The target was a PRD domain-containing protein from Bacillaceae, with the sequence: MIAEEIRKVIENSSDSSTCEKIILEVKELLKQANIQMTDAQWLSLVSHLSGMVYRSTHKKLIDPIDKELFNEVSSDSIKLAEKVCNLFNDLHEDEKYLLSIHFESARLKN

The starting binder was a nanobody with the sequence: EVQLVESGGGLVQPGGSLRLSCAASGFFFLGANMSWVRQAPGKGLEWVATIRALSGITDYVDSVKGRFTISRDNAKKSLYLQMNSLRAEDTAVYYCAKPDEDDPRKFSRGQGTLVTVSS

Here is the predicted structure of the unmutated complex.
């Protein structure tokens, strides 16, 4: 059941309370943006958010990304990802590009 | 439409190496997990390896661990399988596969490329 898998991600996070708070806030942002996700897409996003909690907590920055790979990602998806990244401290500015893939994939599904 | 075109198969001796390629088009490749599956003569489909979008985390069936390496080139929308130390039991048609977003048991695949490992 997807709810059990989500709970395991939260429990295994480096900061379970922060992870759960972030997940709830992102859920609300998706609702406001009228973005539907399958259970698989949601679990994938939640797992990514848990990784961001780890990177934020430990100040572990990602390497800079090749932005040209993201040319086909819509500006709306990148802007939504930026809003989510702003919920964290100490993230690399390029985190929004990696995160945007989740929103873009959900929008392209119909 | 999803298009997956495998290449690089052939006849090779045991202990040899081959590199398979898959050209992908018609979908958001950067956001897709990608897999290789294979079908030996007279047998069902067997999952071989997966590489995740974003993280690039890989996973393999036990029988190929340490011998096969899955990789992707997101700029070229291509998937690869480096196969080393090939054995007769690796003989199969190899397919590049894109899992369905709704049902992980469903997937798109190409026509496949034949790998024959024989003396």
């Amino acid at each position: 059941m997807i709810a059990e898998e989500i709970r395991k991600v939260i429990e295994n996070s480096s900061d379970s309370s922060t992870c759960e708070k972030i997940i709830l806030e992102v859920k609300e942002l998706l609702k406001q943006a009228n973005i539907q996700m399958t259970d698989a897409q949601w679990l994938s996003l939640v797992s990514h958010l848990s990784g961001m909690v780890y990177r934020s907590t430990h100040k572990k920055l990602i390497d800079p990304i090749d932005k040209e790979l993201f040319n086909e990602v819509s500006s709306d998806s990148i802007k939504l990802a930026e809003k989510v990244c702003n919920l964290f401290n100490d993230l690399h500015e390029d985190e929004k590009y990696l995160l945007s893939i989740h929103f873009e994939s959900a929008r392209l599904k119909n | 439409e999803v298009q997956l075109v495998e290449s690089g198969g052939g006849l090779v001796q045991p202990g040899g190496s081959l590199r398979l390629s898959c050209a992908a088009s018609g979908f958001f490749f950067l956001g897709a997990n990608m897999s290789w599956v294979r079908q030996a003569p007279g047998k069902g489909l067997e999952w071989v390896a997966t590489i995740r979008a974003l993280s690039g985390i890989t996973d393999y069936v036990d029988s190929v661990k340490g011998r096969f390496t899955i990789s992707r080139d997101n700029a070229k929308k291509s998937l690869y399988l480096q196969m080393n130390s090939l054995r007769a039991e690796d003989t199969a048609v190899y397919y590049c596969a894109k899992p369905d977003e709704d049902d992980p048991r469903k997937f798109s695949r190409g026509q496949g490329t034949l790998v024959t490992v024989s003396s």

All structures and binding effects described here were predicted by computation, and none was measured.

With Phe28Ser/Leu54Ile/Asp102Thr (numbered sequentially along the nanobody), the predicted affinity of the binder for the target fell. In the parent, Phe28 of CDR1 lay against target residues Glu72, Val73, Ile101, Glu104, Ser105 and Leu108. Leu54 of CDR2 met the target's Leu98, Ile101 and His102, and Asp102 of CDR3 formed a salt bridge with its Lys109. The variant could not be placed reliably on the target. Loss of the aromatic ring was a plausible cause, although the mutations were not separated.

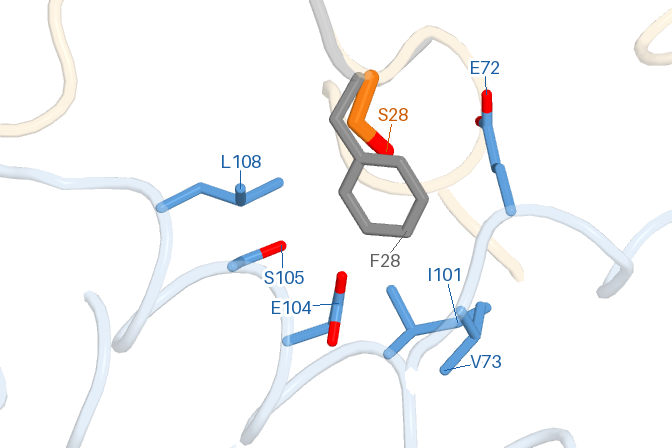
Phe28Ser overlaid on the parent's pose, with the old side chain in gray, the new one in orange and target residues, including Val73, Ile101 and Leu108, in blue. Here and below, any dashes link polar atoms that lie close in one sampled model; the discussion ignores those that don't recur across predictions.

Given Phe28Asn/Leu30Phe/Glu101Leu, the binder was expected to bind the target worse. The parent's Leu30 had rested on target Phe70 and Ile101, and its Glu101, in CDR3, had hydrogen-bonded to target Gln41. No dependable binding mode emerged, perhaps because a small polar amide at position 28 and a bulkier group at position 30 disrupted the nonpolar fit of CDR1.

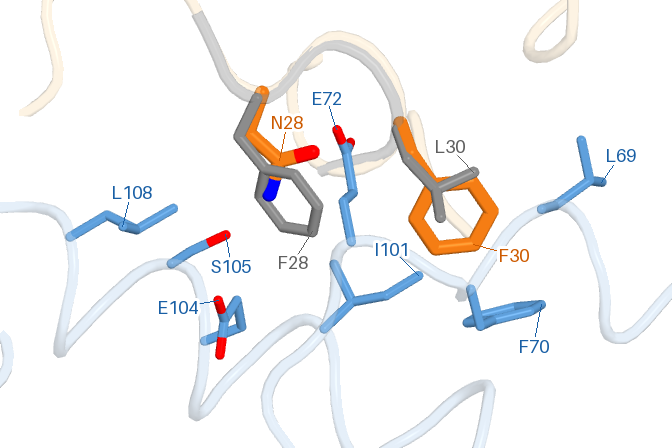
Phe28Asn/Leu30Phe overlaid on the parent's pose, near target Phe70, Ile101 and Leu108.

In terms of predicted binding, Gly31Ile/Leu54Tyr made the binder inferior to the parent. Gly31 of CDR1 had only grazed target Ile101 and Ser105, and Leu54 had leaned on the same isoleucine. Both mutations added bulk near this part of the target, so crowding may explain why the variant's position was uncertain.

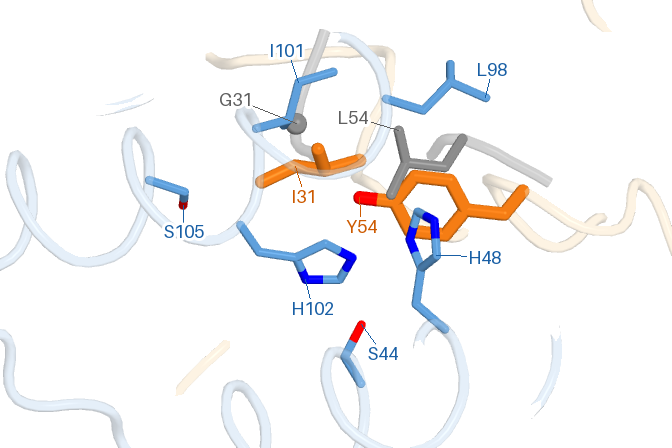
Gly31Ile/Leu54Tyr beside target His48, Leu98, Ile101, His102 and Ser105.

Modeling suggested that, upon Phe28Leu, the binder retained its affinity for the target. Leucine still reached target Glu104 and Leu108 but gave up the ring's contacts with Glu72, Val73, Ile101 and Ser105. A smaller hydrophobic side chain apparently sufficed here, but it offered no advantage and was not kept.

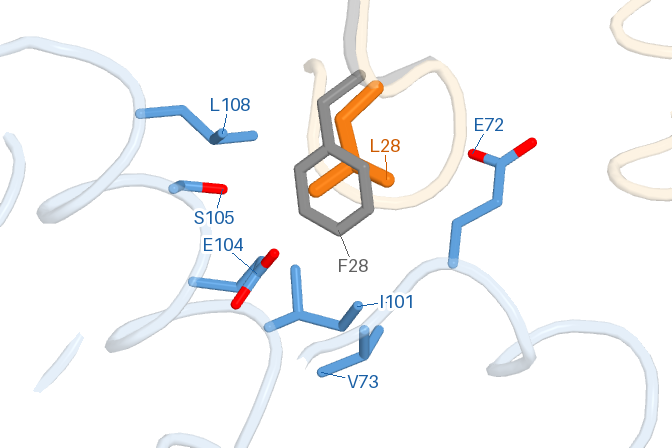
Phe28Leu among target Glu72, Val73, Ile101, Glu104, Ser105 and Leu108.

With Phe28Val/Leu30Trp, the computed affinity dropped. The parent's CDR1 packing around target Ile101 gave way to a poorly defined complex. Valine is hydrophobic but shorter than leucine and branched close to the backbone, so it may have underfilled its site. Alternatively, tryptophan may have been too large to lie against target Phe70.

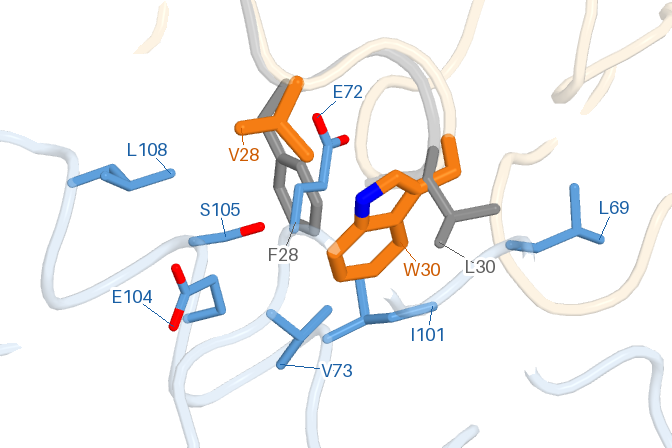
Phe28Val/Leu30Trp overlaid on the parent's pose, near target Leu69, Val73, Ile101 and Leu108.

Given Asp102Leu, the binder was predicted to bind the target about as well as before. The salt bridge to target Lys109 disappeared and leucine found no lasting partner, while the binder's Glu101 gained contact with target Asn110. The ion pair therefore seemed dispensable, as exposed salt bridges often are. The starting design remained the parent.

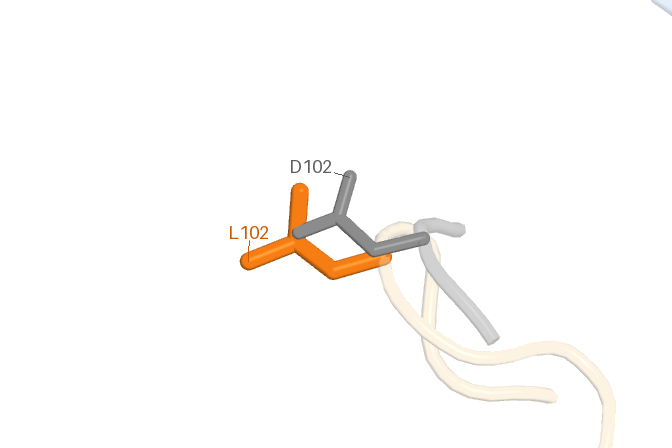
Asp102Leu, with the parent overlaid on the variant's pose and no target residue near enough to be drawn.

For binding the target, Leu54Val/Asp102Asn was predicted to make the binder far superior to the parent. Valine stayed against target Leu98 and Ile101 but no longer reached His102, and asparagine gave up the salt bridge to target Lys109 without forming a stable replacement. These contacts did not explain the gain, and neither mutation could be credited alone. The variant became the parent.

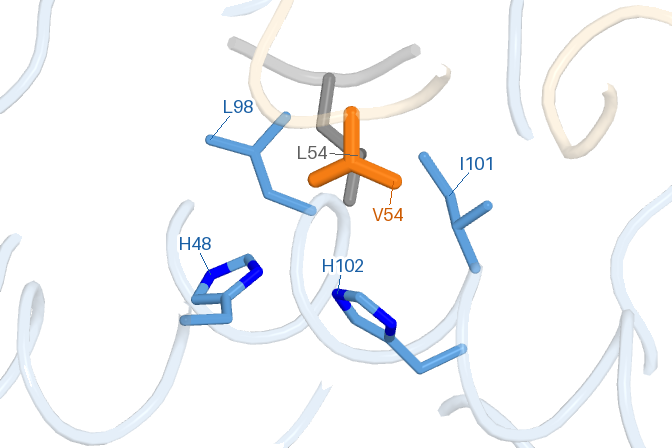
Leu54Val beside target His48, Leu98, Ile101 and His102.

Modeling suggested that, upon Gly31Val/Val54Tyr/Asn102Gln, the binder lost much of its affinity. No credible bound arrangement was found. Because the binder's Asn102 had lacked a stable partner, the likelier causes were the branched side chain at position 31 and the large ring replacing Val54 against target Leu98 and Ile101, a pairing that echoed Gly31Ile/Leu54Tyr.

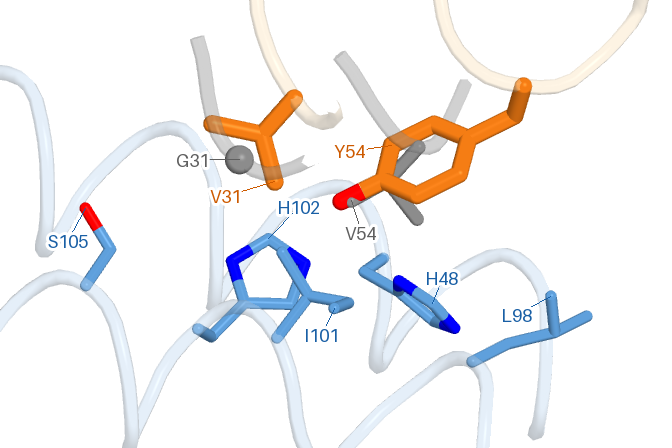
Gly31Val/Val54Tyr beside target Leu98, Ile101, His102 and Ser105.

With Val54His/Glu101His, the predicted affinity stayed roughly where it was. His54 left target Leu98, kept Ile101, and both touched and hydrogen-bonded to His102. Whereas the parent's Glu101 had only brushed target Gln41 and Lys109, histidine lay against Thr38, Lys109 and Asn110 and hydrogen-bonded to the Lys109 backbone. The binder's Phe28 also gained packing and a backbone hydrogen bond with target Asn110, but framework Asn74 lost contact with target Leu69. The lost packing, or the cost of burying polar groups, may have offset the gains, and the parent was retained.

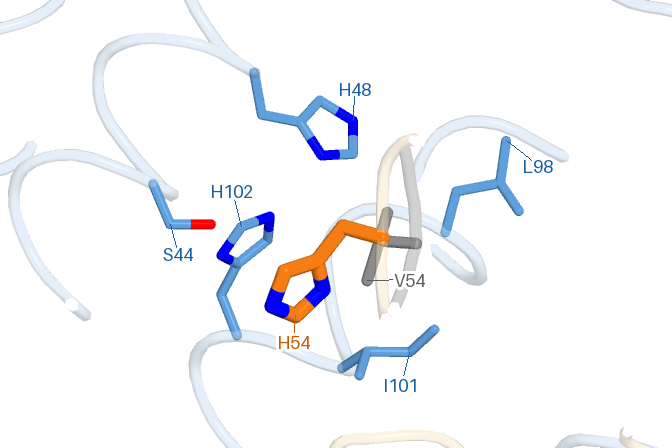
Val54His among target Ser44, His48, Leu98, Ile101 and His102.

Given Gly31Asn alone, the binder was expected to bind far worse. Although glycine had made only glancing contact with target Ile101 and Ser105, replacing it left the binder without a well-defined position. The site probably lacked room for a side chain or required a backbone conformation suited to glycine, either of which also fitted the variants carrying isoleucine and valine there.

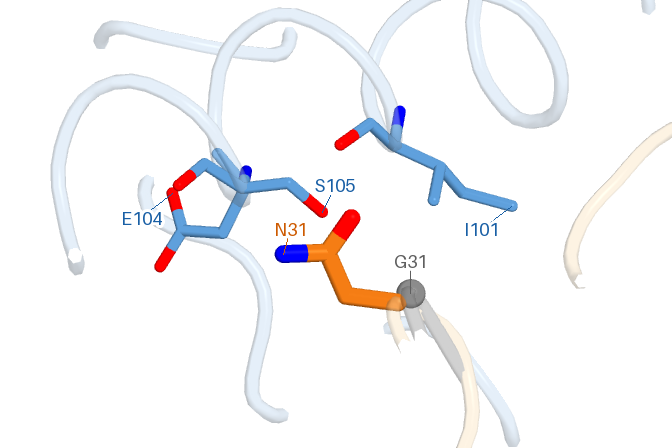
Gly31Asn overlaid on the parent's pose, near target Ile101, Glu104 and Ser105.

In terms of modeled binding, Val54Ile/Glu101Gln/Asn102Asp made the binder superior to the parent. Ile54 kept contact with target Ile101 and exchanged Leu98 for His102. Gln101 settled against target Lys109 and Asn110 and hydrogen-bonded to the Asn110 backbone, while the restored Asp102 merely skimmed target Thr38. A neutral amide may have suited this loop better than a carboxylate, though its contribution was not isolated. All three mutations were carried forward.

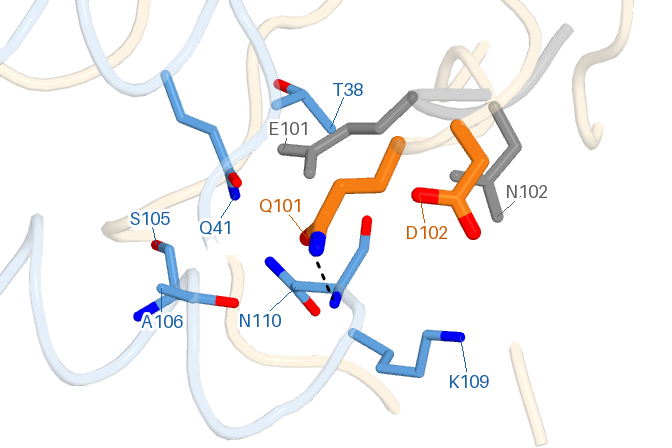
Glu101Gln/Asn102Asp beside target Thr38, Gln41, Lys109 and Asn110.

Modeling indicated that, upon Phe28Tyr/Leu30Trp/Ala32Leu, the binder suffered a large loss of affinity. In the parent, Phe28 occupied its broad site and hydrogen-bonded through its backbone to target Asn110, Leu30 met target Phe70 and Ile101, and Ala32 lightly touched target Asn110. With all three enlarged, the complex could not be modeled with confidence, which suggested that CDR1 had little spare room.

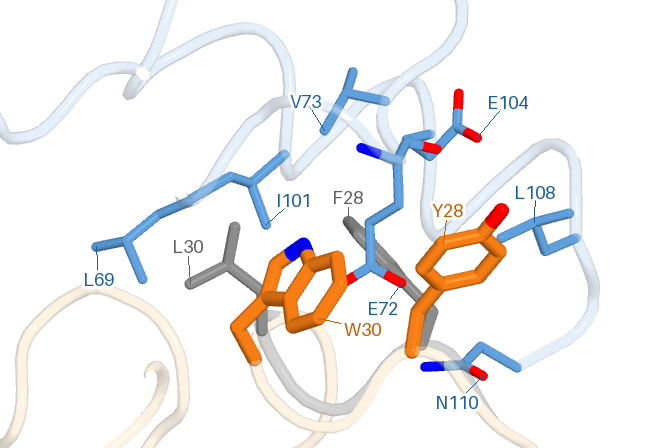
Phe28Tyr/Leu30Trp overlaid on the parent's pose, near target Leu69, Val73, Ile101 and Asn110.

With Ile54Phe, the predicted affinity fell sharply. Phenylalanine touched target Ile101 and His102 just as isoleucine had, but the binder's Phe28 lost contact with target Glu72. So small a change in contacts hardly accounted for the size of the effect. The rigid ring may have displaced the binder, a reading consistent with both Tyr54 variants and with the apparent tolerance of the smaller histidine.

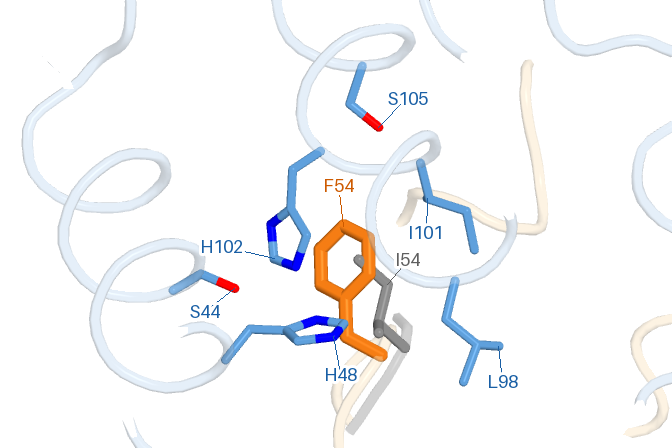
Ile54Phe among target His48, Leu98, Ile101 and His102.

Given Gln101Leu, the binder was predicted to bind the target better. Leucine forfeited the hydrogen bond to the backbone of target Asn110, but kept the packing against Lys109 and Asn110 and extended it to Thr38 and Gln41. These polar residues also carry methyl or methylene groups, and covering them was apparently worth more than the lost bond. This variant became the parent.

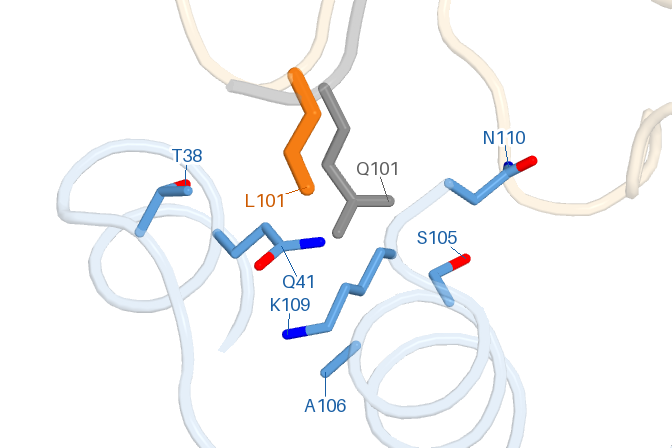
Gln101Leu among target Thr38, Gln41, Lys109 and Asn110.

In terms of computed binding, Pro99Ile/Leu101Glu left the binder inferior to the parent. Neither residue at CDR3 position 99 made lasting contact with the target. Glutamate touched and hydrogen-bonded to target Gln41 but lost leucine's other partners, while the binder's Asp102 gained contact with target Thr38 and a salt bridge to Lys109. In CDR1, Phe28 lost its packing and backbone hydrogen bond with target Asn110, and Gly31 lost its backbone hydrogen bond to target Ser105. The new polar contacts seemingly did not compensate, and removing proline may also have loosened CDR3.

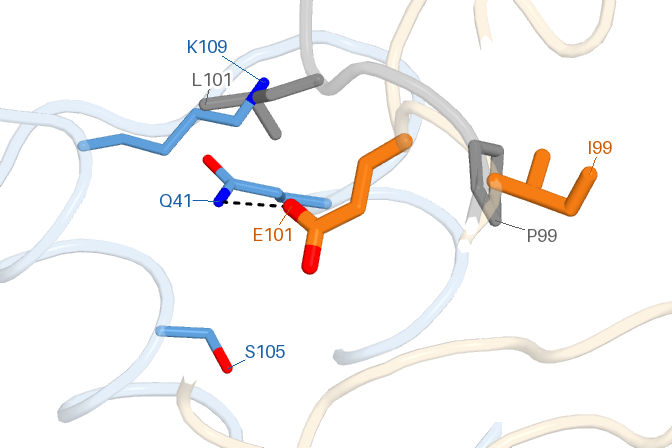
Pro99Ile/Leu101Glu near target Gln41, Ser105 and Lys109, with the parent overlaid on the variant's pose.

Modeling suggested that, upon Leu101Asp, the binder lost affinity for the target. The short, charged side chain scarcely reached target Thr38 and Lys109, and the same CDR1 contacts with target Asn110 and Ser105 disappeared. Since Pro99 was intact this time, the result implied that the binder's Leu101 helped to seat CDR1 as well as providing its own packing.

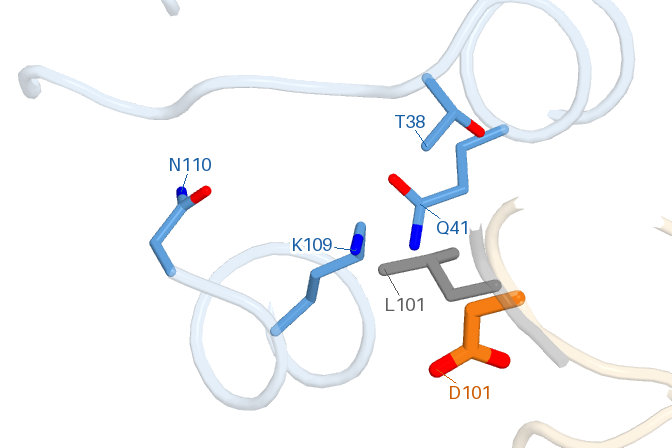
Leu101Asp beside target Thr38, Gln41, Lys109 and Asn110.

With Phe28Thr, the modeled affinity declined steeply. The parent's Phe28 had spanned the target surface from Glu72 and Val73 to Leu108 and Asn110, whereas the variant had no trustworthy bound position. Threonine was probably too small and polar to cover this surface, in keeping with the variants that carried serine or asparagine here.

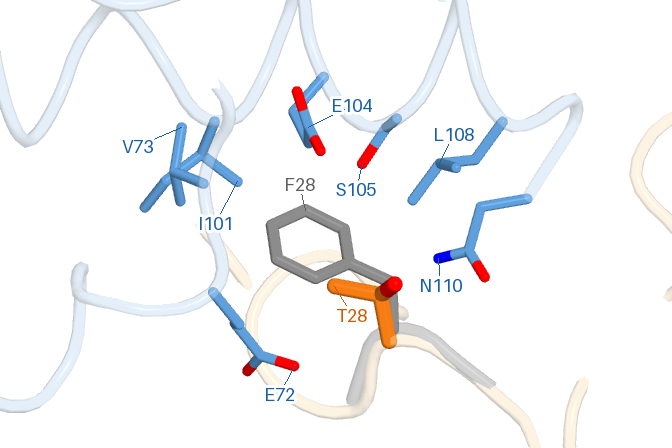
Phe28Thr overlaid on the parent's pose, near target Glu72, Val73, Ile101, Leu108 and Asn110.

Given Phe27Glu/Phe28Leu/Leu101His, the binder was expected to bind far worse. The parent's Phe27 had lain at the fringe of target Asn110, which its Phe28 and Leu101 both engaged closely, and the variant yielded no reliable complex. Leu28 and His101 had each been tolerated in earlier backgrounds, which cast suspicion on the new charge at position 27. However, histidine now replaced a favorable leucine, and weakening two packing sites together could also have been responsible.

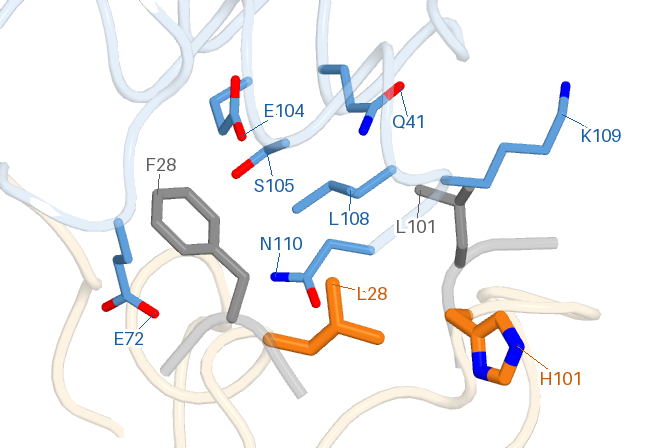
Phe28Leu/Leu101His overlaid on the parent's pose, near target Gln41, Glu104, Leu108, Lys109 and Asn110.

The best design overall was the variant produced by Gln101Leu. It differed from the start only by Leu54Ile/Glu101Leu, was predicted to bind far better, and had a confidently modeled interface. Each of these mutations had first appeared in a poorer variant that also lacked Phe28, a reminder that a combination says little about its individual members.

Its sequence was: EVQLVESGGGLVQPGGSLRLSCAASGFFFLGANMSWVRQAPGKGLEWVATIRAISGITDYVDSVKGRFTISRDNAKKSLYLQMNSLRAEDTAVYYCAKPDLDDPRKFSRGQGTLVTVSS

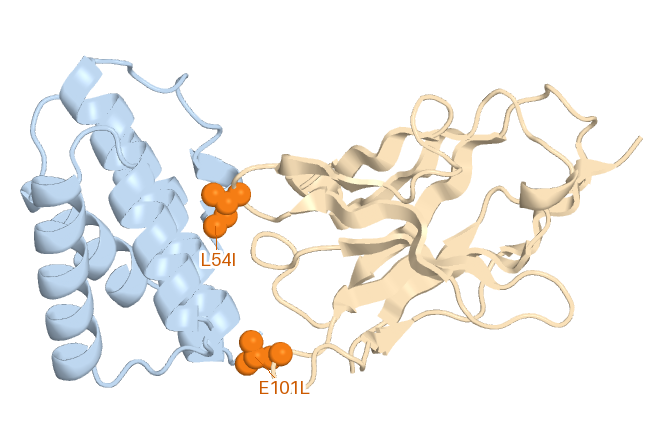
The whole final complex, with the target in pale blue, the binder in pale orange and the Leu54Ile/Glu101Leu side chains as orange spheres.

Taken together, the predictions favored a binder that covered the target helix bearing Ile101 with well-fitted hydrophobic side chains. In CDR1, they favored phenylalanine at position 28, although leucine was tolerated in the starting design, and glycine at position 31, whose backbone hydrogen-bonded to target Ser105. Leu30 remained against target Phe70 and Ile101 but was never varied alone. In CDR2, the best variants placed a compact, β-branched isoleucine or valine at position 54. In CDR3, leucine was preferred at position 101, against target Thr38, Gln41, Lys109 and Asn110, and no salt bridge was needed from position 102. Around this core, the binder's Asn74 touched target Leu69, its Lys77 paired with target Glu72, and its Lys98 hydrogen-bonded to the backbone of target Asn110, although none of these three was mutated. The predictions disfavored small or polar residues at binder position 28, replacement of Gly31, large aromatic rings at position 54, acidic residues at position 101 and, less certainly, added bulk at position 30.